# An antibody Fv against a cyanobacterial-group DUF3343 protein

The target was a DUF3343 domain-containing protein from the Cyanobacteriota/Melainabacteria group, possibly a single domain of it.

Target sequence: MFNNFRNNEGPQRMRIIITFETTHKVLAAEKALKSAKEKNFRFRPTPTPPGLTDSVCGMALEILNKEQKQLIVDFLTSQQIAPQGVFEVER

Starting Fv: VH: EVQLVQSGPEVKKPGASIKVSCRASGYSIKYSDITWVRQAPGQGLEWMGWINMSNGKTNSAQKFQGRVTMTTDTSTSTAYMEVRSLRSDDTAVYYCARSRSYNIENPGLDYWGQGTLVTVSS VL: DIVMTQSPLSLPVTLGQPASISCRSSRGLVNSHGFISLNWFQQRPGQSPRRLIHNASNRQSGVPDRFSGSGSRTDFTLKISRVEAEDVGVYYCMQAVEGPYTFGQGTKVEIK

Computed backbone of the complex, before any changes:
């Protein structure tokens, strides 16, 4: 398997950040995730790490339970609020 | 606007070396790599290797190990790729392309430079 | 190395008609995060490659919706619903699951 060249500090220090094209979409995504209370999605709003995306949107969401990554992405896609990108970055 | 601008075409003799530059602009290089791909005349695309633009770590295809050196200059956002001991079958257009290894959904080659024709002839 | 095999290698088409390009990989292309690391590129005559599709089916911004990608595991397809003159060129699939990243041989699309 080909090794990733990212600046890797260790598994537990990595963050999953989902980004959106606009602040409007971030707020809509936050609302949708909170409204699905039975799913118990674990996430938080976070400033977009500088330089992570090409967009000017400075707000993103961090997935706090990595096992929910695909469930969150799939749910948001079903709500017509698909993320712009899904990133794994160091803290 | 994302741009990758490469150095101009060159003609070399066998045994010489070539260093191609790729200047990135319109984005932050912090979370990106530059990948080098070549294309011999009339042929397909061949991956050569990549370099992480923030930490300088590299990987190259085994075919090129020992002959290819990739470096960066972060102060100018420029990647370099050097091929030593050139042979006539190294004649190709050499491309740089941006990859985003931190994007686990979409790491691929989303923007490409204009290409640098390197001709190796006696 | 993961081998990428395209067919056909030459595809003459009539303007306004559909075109379909197949790409097969020697191994599955789902990465450790659950995404399909299959990309499609277009190279017009005399130009650099341009990415059309990532994640097997996700169209890049600015790419016309007549281009679509589909497929799973090892079998993938790029379709052009109505070929236009500007679509002439060579199309490549590429895996980005593991290094070295590898390309298919290319499919040359031309107007007959």
């Amino acid at each position: 398997m080909f090794n990733n060249f990212r600046n890797n500090e260790g598994p537990q220090r990595m963050r999953i950040i989902i980004t959106f094209e606009t602040t409007h979409k971030v707020l809509a995504a936050e609302k949708a995730l909170k409204s699905a209370k039975e799913k118990n999605f674990r996430f938080r709003p976070t400033p977009t790490p500088p330089g992570l995306t090409d967009s000017v949107c400075g707000m993103a969401l961090e997935i706090l339970n990595k096992e929910q990554k695909q469930l969150i992405v799939d749910f948001l896609t079903s709500q017509q609020i698909a993320p712009q990108g899904v990133f794994e970055v160091e803290r | 606007e994302v741009q990758l601008v490469q150095s101009g075409p060159e003609v070399k003799k066998p045994g010489a070396s070539i260093k191609v530059s790729c200047r990135a602009s319109g984005y932050s290089i912090k979370y990106s790599d530059i990948t080098w791909v070549r294309q011999a005349p009339g042929q397909g695309l061949e991956w050569m290797g990549w370099i992480n633009m923030s930490n300088g770590k590299t990987n190259s295809a085994q075919k090129f190990q020992g002959r290819v050196t990739m470096t960066t200059d972060t102060s100018t956002s420029t990647a370099y790729m050097e091929v030593r001991s050139l042979r006539s079958d190294d004649t190709a257009v050499y491309y740089c392309a941006r990859s985003r290894s931190y994007n686990i959904e979409n790491p691929g080659l989303d923007y490409w430079g204009q290409g640098t024709l390197v001709t190796v002839s006696s | 190395d993961i081998v990428m095999t395209q067919s056909p290698l030459s595809l003459p088409v009539t303007l306004g008609q559909p075109a379909s390009i197949s790409c097969r990989s020697s191994r599955g292309l789902v990465n450790s995060h659950g995404f399909i690391s299959l990309n499609w590129f277009q190279q017009r005559p005399g130009q650099s490659p341009r990415r059309l599709i990532h994640n097997a089916s996700n169209r890049q911004s600015g790419v016309p919706d007549r281009f679509s990608g589909s497929g799973s595991r090892t079998d993938f397809t790029l379709k052009i619903s109505r070929v236009e003159a500007e679509d002439v060129g060579v199309y490549y699939c590429m895996q980005a699951v593991e290094g070295p990243y590898t390309f298919g041989q290319g499919t040359k699309v031309e107007i007959k």

The site spanned a target loop from P49 to D54, a helix bearing K69, Q70 and V73, and a strand from Q84 to V89. At the start, CDR-H3 paired its backbone with the strand and reached D54, CDR-H1 lay on the loop, CDR-L1 met the helix, and CDR-H2 touched the target's N-terminal F2 and F5.

All structures and effects here came from a structural model and remain plausible but untested predictions. Residues are numbered sequentially along each chain. Each mutant was built on and compared with the incumbent, the best design up to that point.

## Near the target's N-terminal segment

VH Y102F, in CDR-H3, scored below the starting design. Tyrosine had rested against target R6 and V89 while its backbone hydrogen-bonded to E88. Phenylalanine kept the V89 and E88 contacts but lost R6. Meanwhile VL F35 reached target V73, and VH Y31 left target P49. A ring without its hydroxyl may have been too nonpolar for this spot.

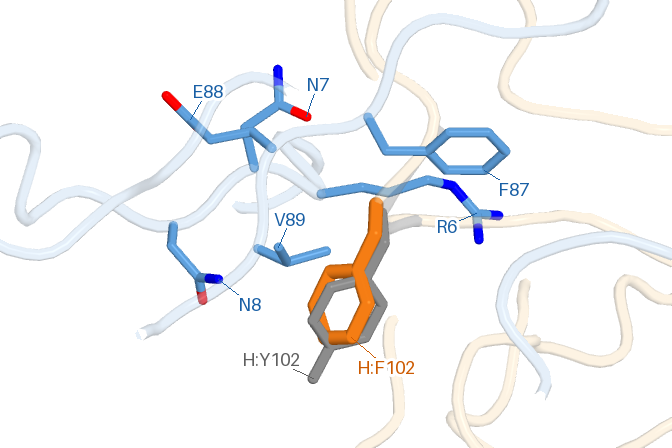
VH Y102F near target R6, E88 and V89, with the old side chain gray, the new one orange and target residues blue. In every panel, a dashed line is a polar contact in that particular model; the text follows the consensus of the predictions, so the two can differ.

VH N52W, in CDR-H2, was expected to reduce affinity. Asparagine had lain against target F5, whereas tryptophan leaned on R6. VH Y31 lost target P49 and VH I104 lost target K69, suggesting that the bulky indole disturbed the fit farther away.

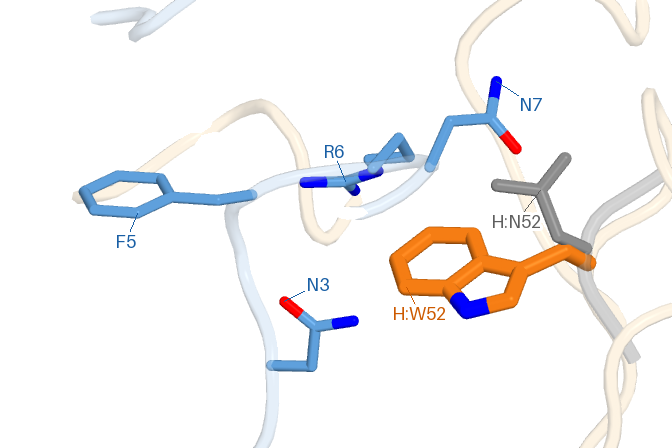
VH N52W beside target F5 and R6.

## Around target D54

VH Y111F, in CDR-H3, left predicted affinity essentially unchanged. Either ring only grazed target D54, so the hydroxyl seemed to matter little. The starting design remained the incumbent.

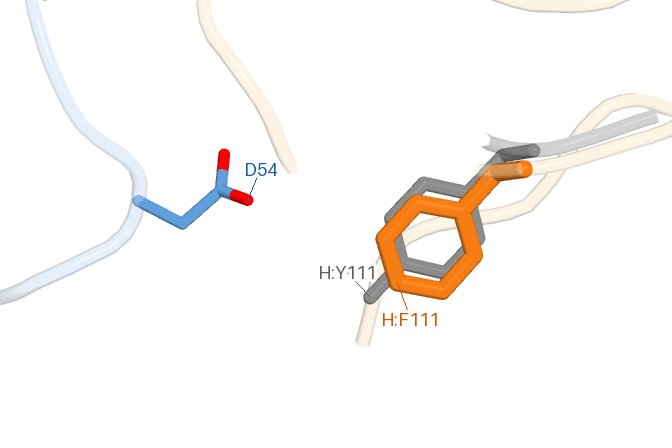
VH Y111F and target D54.

With VH Y27Q, in CDR-H1, predicted affinity fell sharply. Tyrosine had scarcely reached target D54, while glutamine pressed against it and hydrogen-bonded to its backbone. These added contacts did not explain the loss. An aromatic residue here often supports CDR-H1 itself, and that support may have gone.

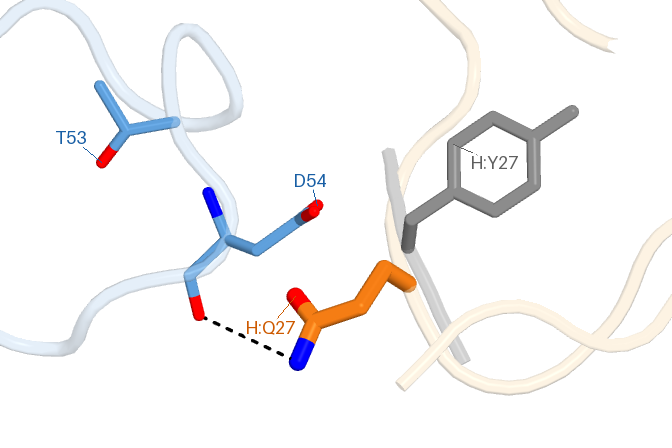
VH Y27Q near target T53 and D54.

## CDR-H3 along the strand and loop

VH Y102N was expected to be a stronger binder and became the incumbent. Asparagine gave up the ring's contacts with target R6 and V89, but kept the backbone pairing with E88 and added a side-chain hydrogen bond to the E88 backbone. VL F35 gained target V73 and VH Y31 lost target P49, just as with phenylalanine, so those changes could not account for the opposite outcomes. The likelier advantage was a small amide that could bond to the strand's edge.

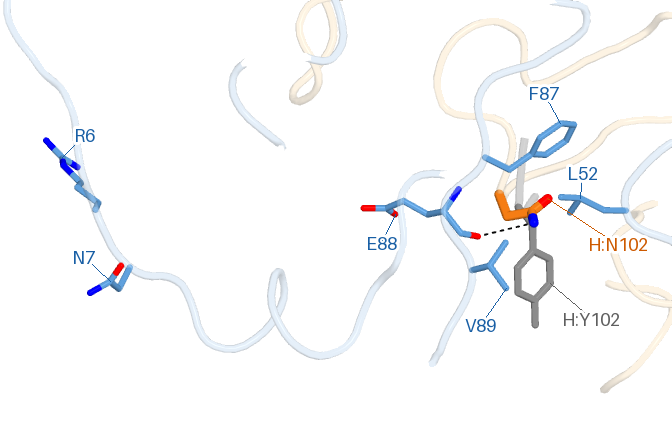
VH Y102N with target R6, F87, E88 and V89.

VH N103V scored far below the incumbent. Both residues sat against target F87, but the Fv shifted, with VH I104 meeting F87 and VH E105 pairing its backbone with target V86. Nothing in those contacts explained the drop, though a β-branched side chain may have strained a loop shape that suited asparagine.

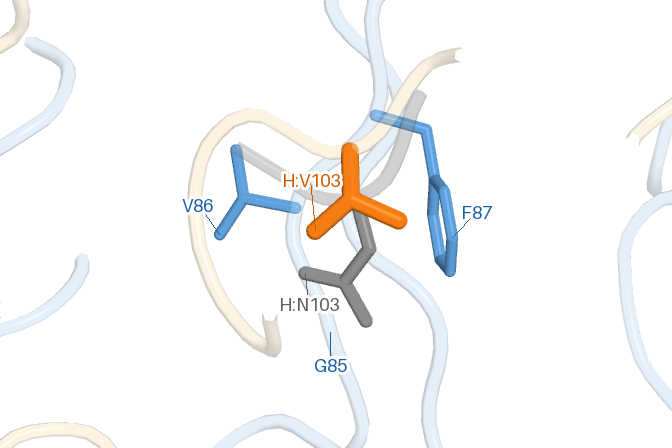
VH N103V alongside target G85, V86 and F87.

Predicted affinity rose with VH R100H, which was carried forward with Y102N. Arginine had formed a salt bridge with target D54 and a hydrogen bond to the L52 backbone. In an altered pose, histidine kept the L52 bond and exchanged the salt bridge for contact with target F87. A compact ring against F87 may have been worth more than the charge pair, particularly with VH R98 also available to D54.

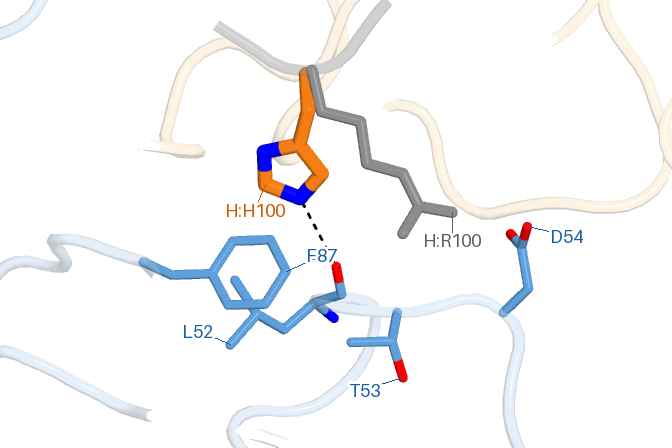
VH R100H among target L52, T53, D54 and F87.

## CDR-H1 and CDR-L1 on either flank

VH Y31A was expected to be a much weaker binder. Tyrosine had covered target G51 and L52, while alanine touched only T53. The pose moved, VH N102 lost its side-chain bond to target E88, and VH I104 came away from target K69 and E88. The ring appeared to brace the Fv against the loop, keeping CDR-H3 aligned.

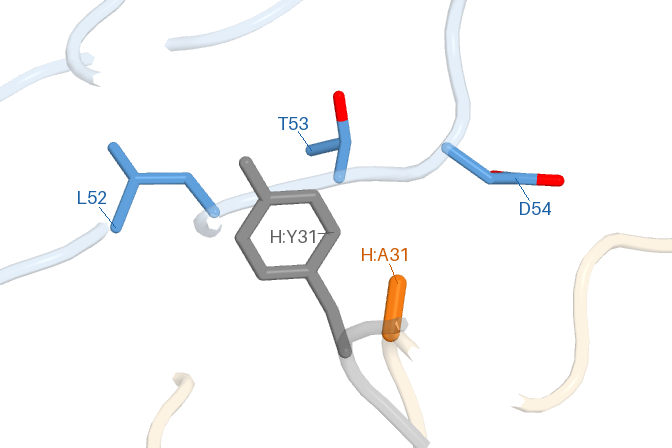
VH Y31A near target L52, T53 and D54, with the old binder laid onto the new pose.

VL F35L, in CDR-L1, was expected to reduce affinity greatly. Phenylalanine had spanned target K69, Q70 and V73 on the helix and V86 on the strand. Leucine made no lasting contact with the target. The Fv shifted, and a new salt bridge between VH E105 and target K69 did not compensate. Hydrophobicity without the ring's reach was apparently insufficient.

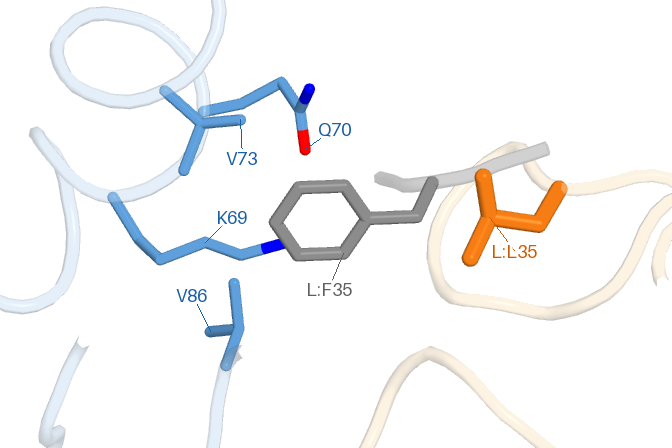
VL F35L with target K69, Q70, V73 and V86.

VH S28N, in CDR-H1, scored level with the incumbent and was not kept. Serine and asparagine both rested on target G51, consistent with a position tolerant of either small polar residue.

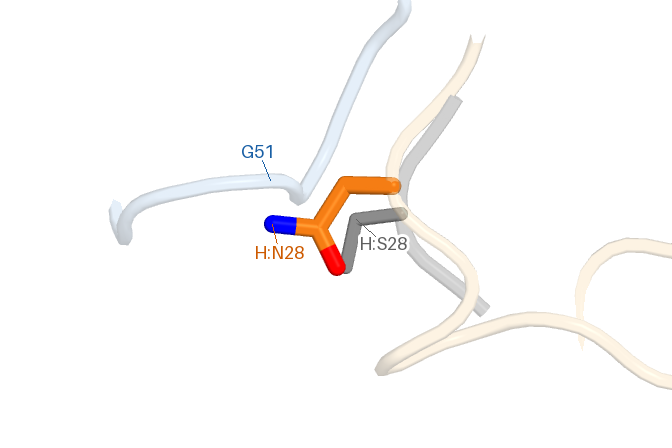
VH S28N beside target G51.

## The helix and the adjoining strand

VH E105Y, in CDR-H3, was expected to enhance affinity and joined Y102N and R100H in the incumbent. Glutamate had touched target V86 and hydrogen-bonded to its backbone. Tyrosine instead spread across target V73, P83, G85 and V86, a largely nonpolar patch that probably suited a ring better than a carboxylate. Hydrogen bonds also appeared from VH N103 to the target V86 backbone, from VH N106 to the target Q84 backbone, and between the VL G34 backbone and target Q70. VL F35 lost its contact with V86.

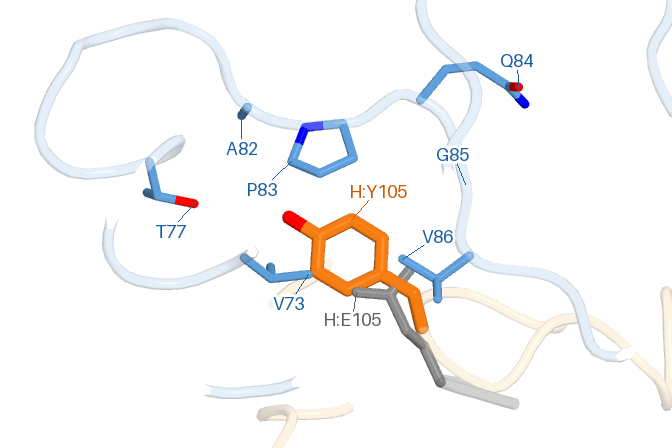
VH E105Y with target V73, P83, G85 and V86.

Predicted affinity fell with VL G34T. Glycine had bonded to target Q70 through its backbone, whereas threonine leaned on Q70 and bonded through its side chain. The contacts offered no clear reason for the loss, but glycine permits backbone angles that threonine resists, and this part of CDR-L1 may have needed them.

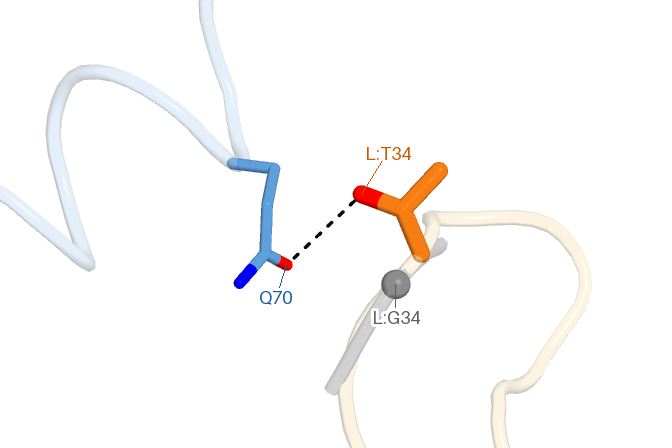
VL G34T beside target Q70.

## The flanking loops at target P50 to D54 and the helix

VH K30G, in CDR-H1, scored well below the incumbent, by a large margin. Lysine had only brushed target P50, and glycine had no persistent contact. VH S28 lost target G51, and VH D110 moved away from the like charge of target D54. So little direct contact could hardly explain the drop, and glycine may instead have loosened CDR-H1.

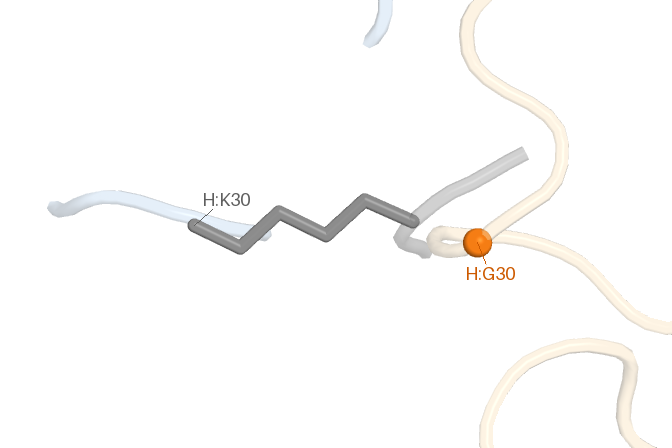
VH K30G, with the old binder laid onto the new pose and no target residue close enough to be drawn.

VL F35I was expected to be a far weaker binder. Phenylalanine had been lying on target Q70 and V73, and isoleucine, like leucine, failed to hold any contact. VH Y105 gained target Q84, but the hydrogen bonds from the VH N102 and N106 side chains to the strand disappeared. Both aliphatic replacements thus pointed to a need for the aromatic ring.

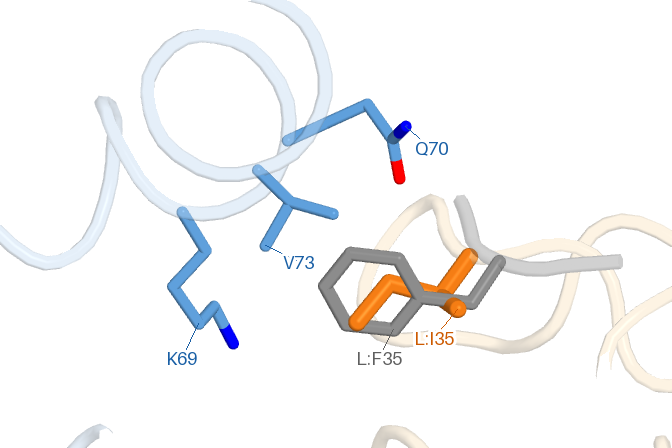
VL F35I near target K69, Q70 and V73.

VH Y31I was expected to reduce affinity severely. Tyrosine had linked target G51 and L52 with V89. Isoleucine ran along the loop from G51 to D54 but missed V89, and the pose changed. VH N102 met target F87 and VL F35 regained target V86, yet N102 lost its hydrogen bonds to target E88 and VH S28 left target G51. As with alanine, removing the ring seemed to pull CDR-H3 out of alignment.

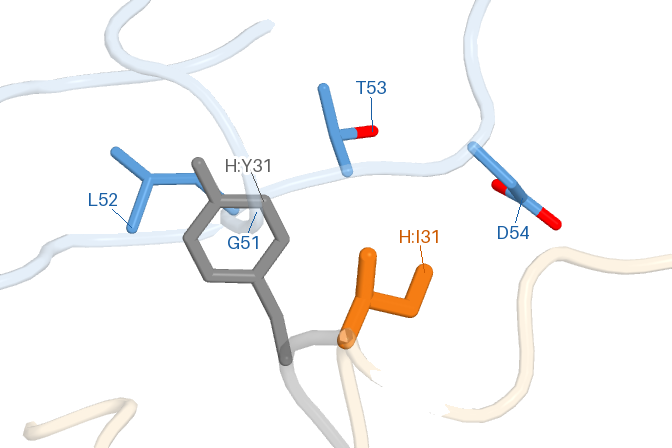
VH Y31I with target G51, L52, T53 and D54, with the old binder laid onto the new pose.

## What the target wants from a binder

The best design carried VH R100H, Y102N and E105Y. It scored far above the starting Fv, and its interface was modelled with confidence.

Final Fv: VH: EVQLVQSGPEVKKPGASIKVSCRASGYSIKYSDITWVRQAPGQGLEWMGWINMSNGKTNSAQKFQGRVTMTTDTSTSTAYMEVRSLRSDDTAVYYCARSHSNNIYNPGLDYWGQGTLVTVSS VL: DIVMTQSPLSLPVTLGQPASISCRSSRGLVNSHGFISLNWFQQRPGQSPRRLIHNASNRQSGVPDRFSGSGSRTDFTLKISRVEAEDVGVYYCMQAVEGPYTFGQGTKVEIK

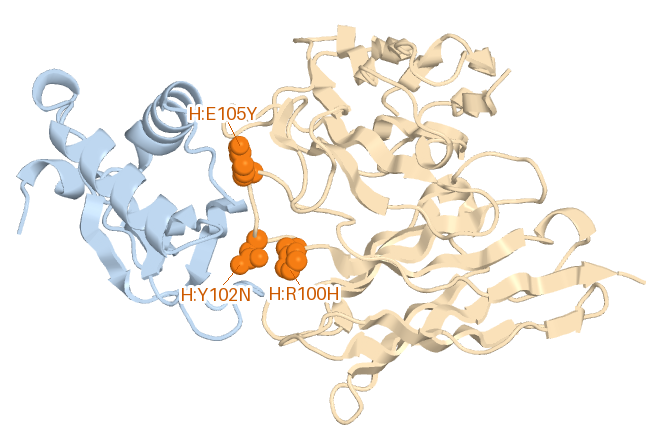
The final complex, with the target pale blue, the Fv pale orange and side chains that differ from the start shown as orange spheres.

The predictions favored a CDR-H3 fastened along target Q84 to E88, through backbone pairing at VH N102 and I104 and side-chain hydrogen bonds from VH N102, N103 and N106. Asparagine was preferred to either aromatic at 102 and to valine at 103. Around this polar core they favored rings: VH H100 on target F87, VH Y105 on the patch between helix and strand, VH Y31 bridging the loop to target V89, and VL F35 on the helix. VH R98 retained its salt bridge with target D54, although it was never varied.

The changes to avoid were aliphatic replacements at VH 31 or VL 35 and tryptophan at VH 52. The predictions also favored keeping VH Y27, VH K30 and VL G34, probably for loop shape, while VH 28 and 111 tolerated conservative swaps. An added hydrogen bond or salt bridge did not by itself mean higher predicted affinity.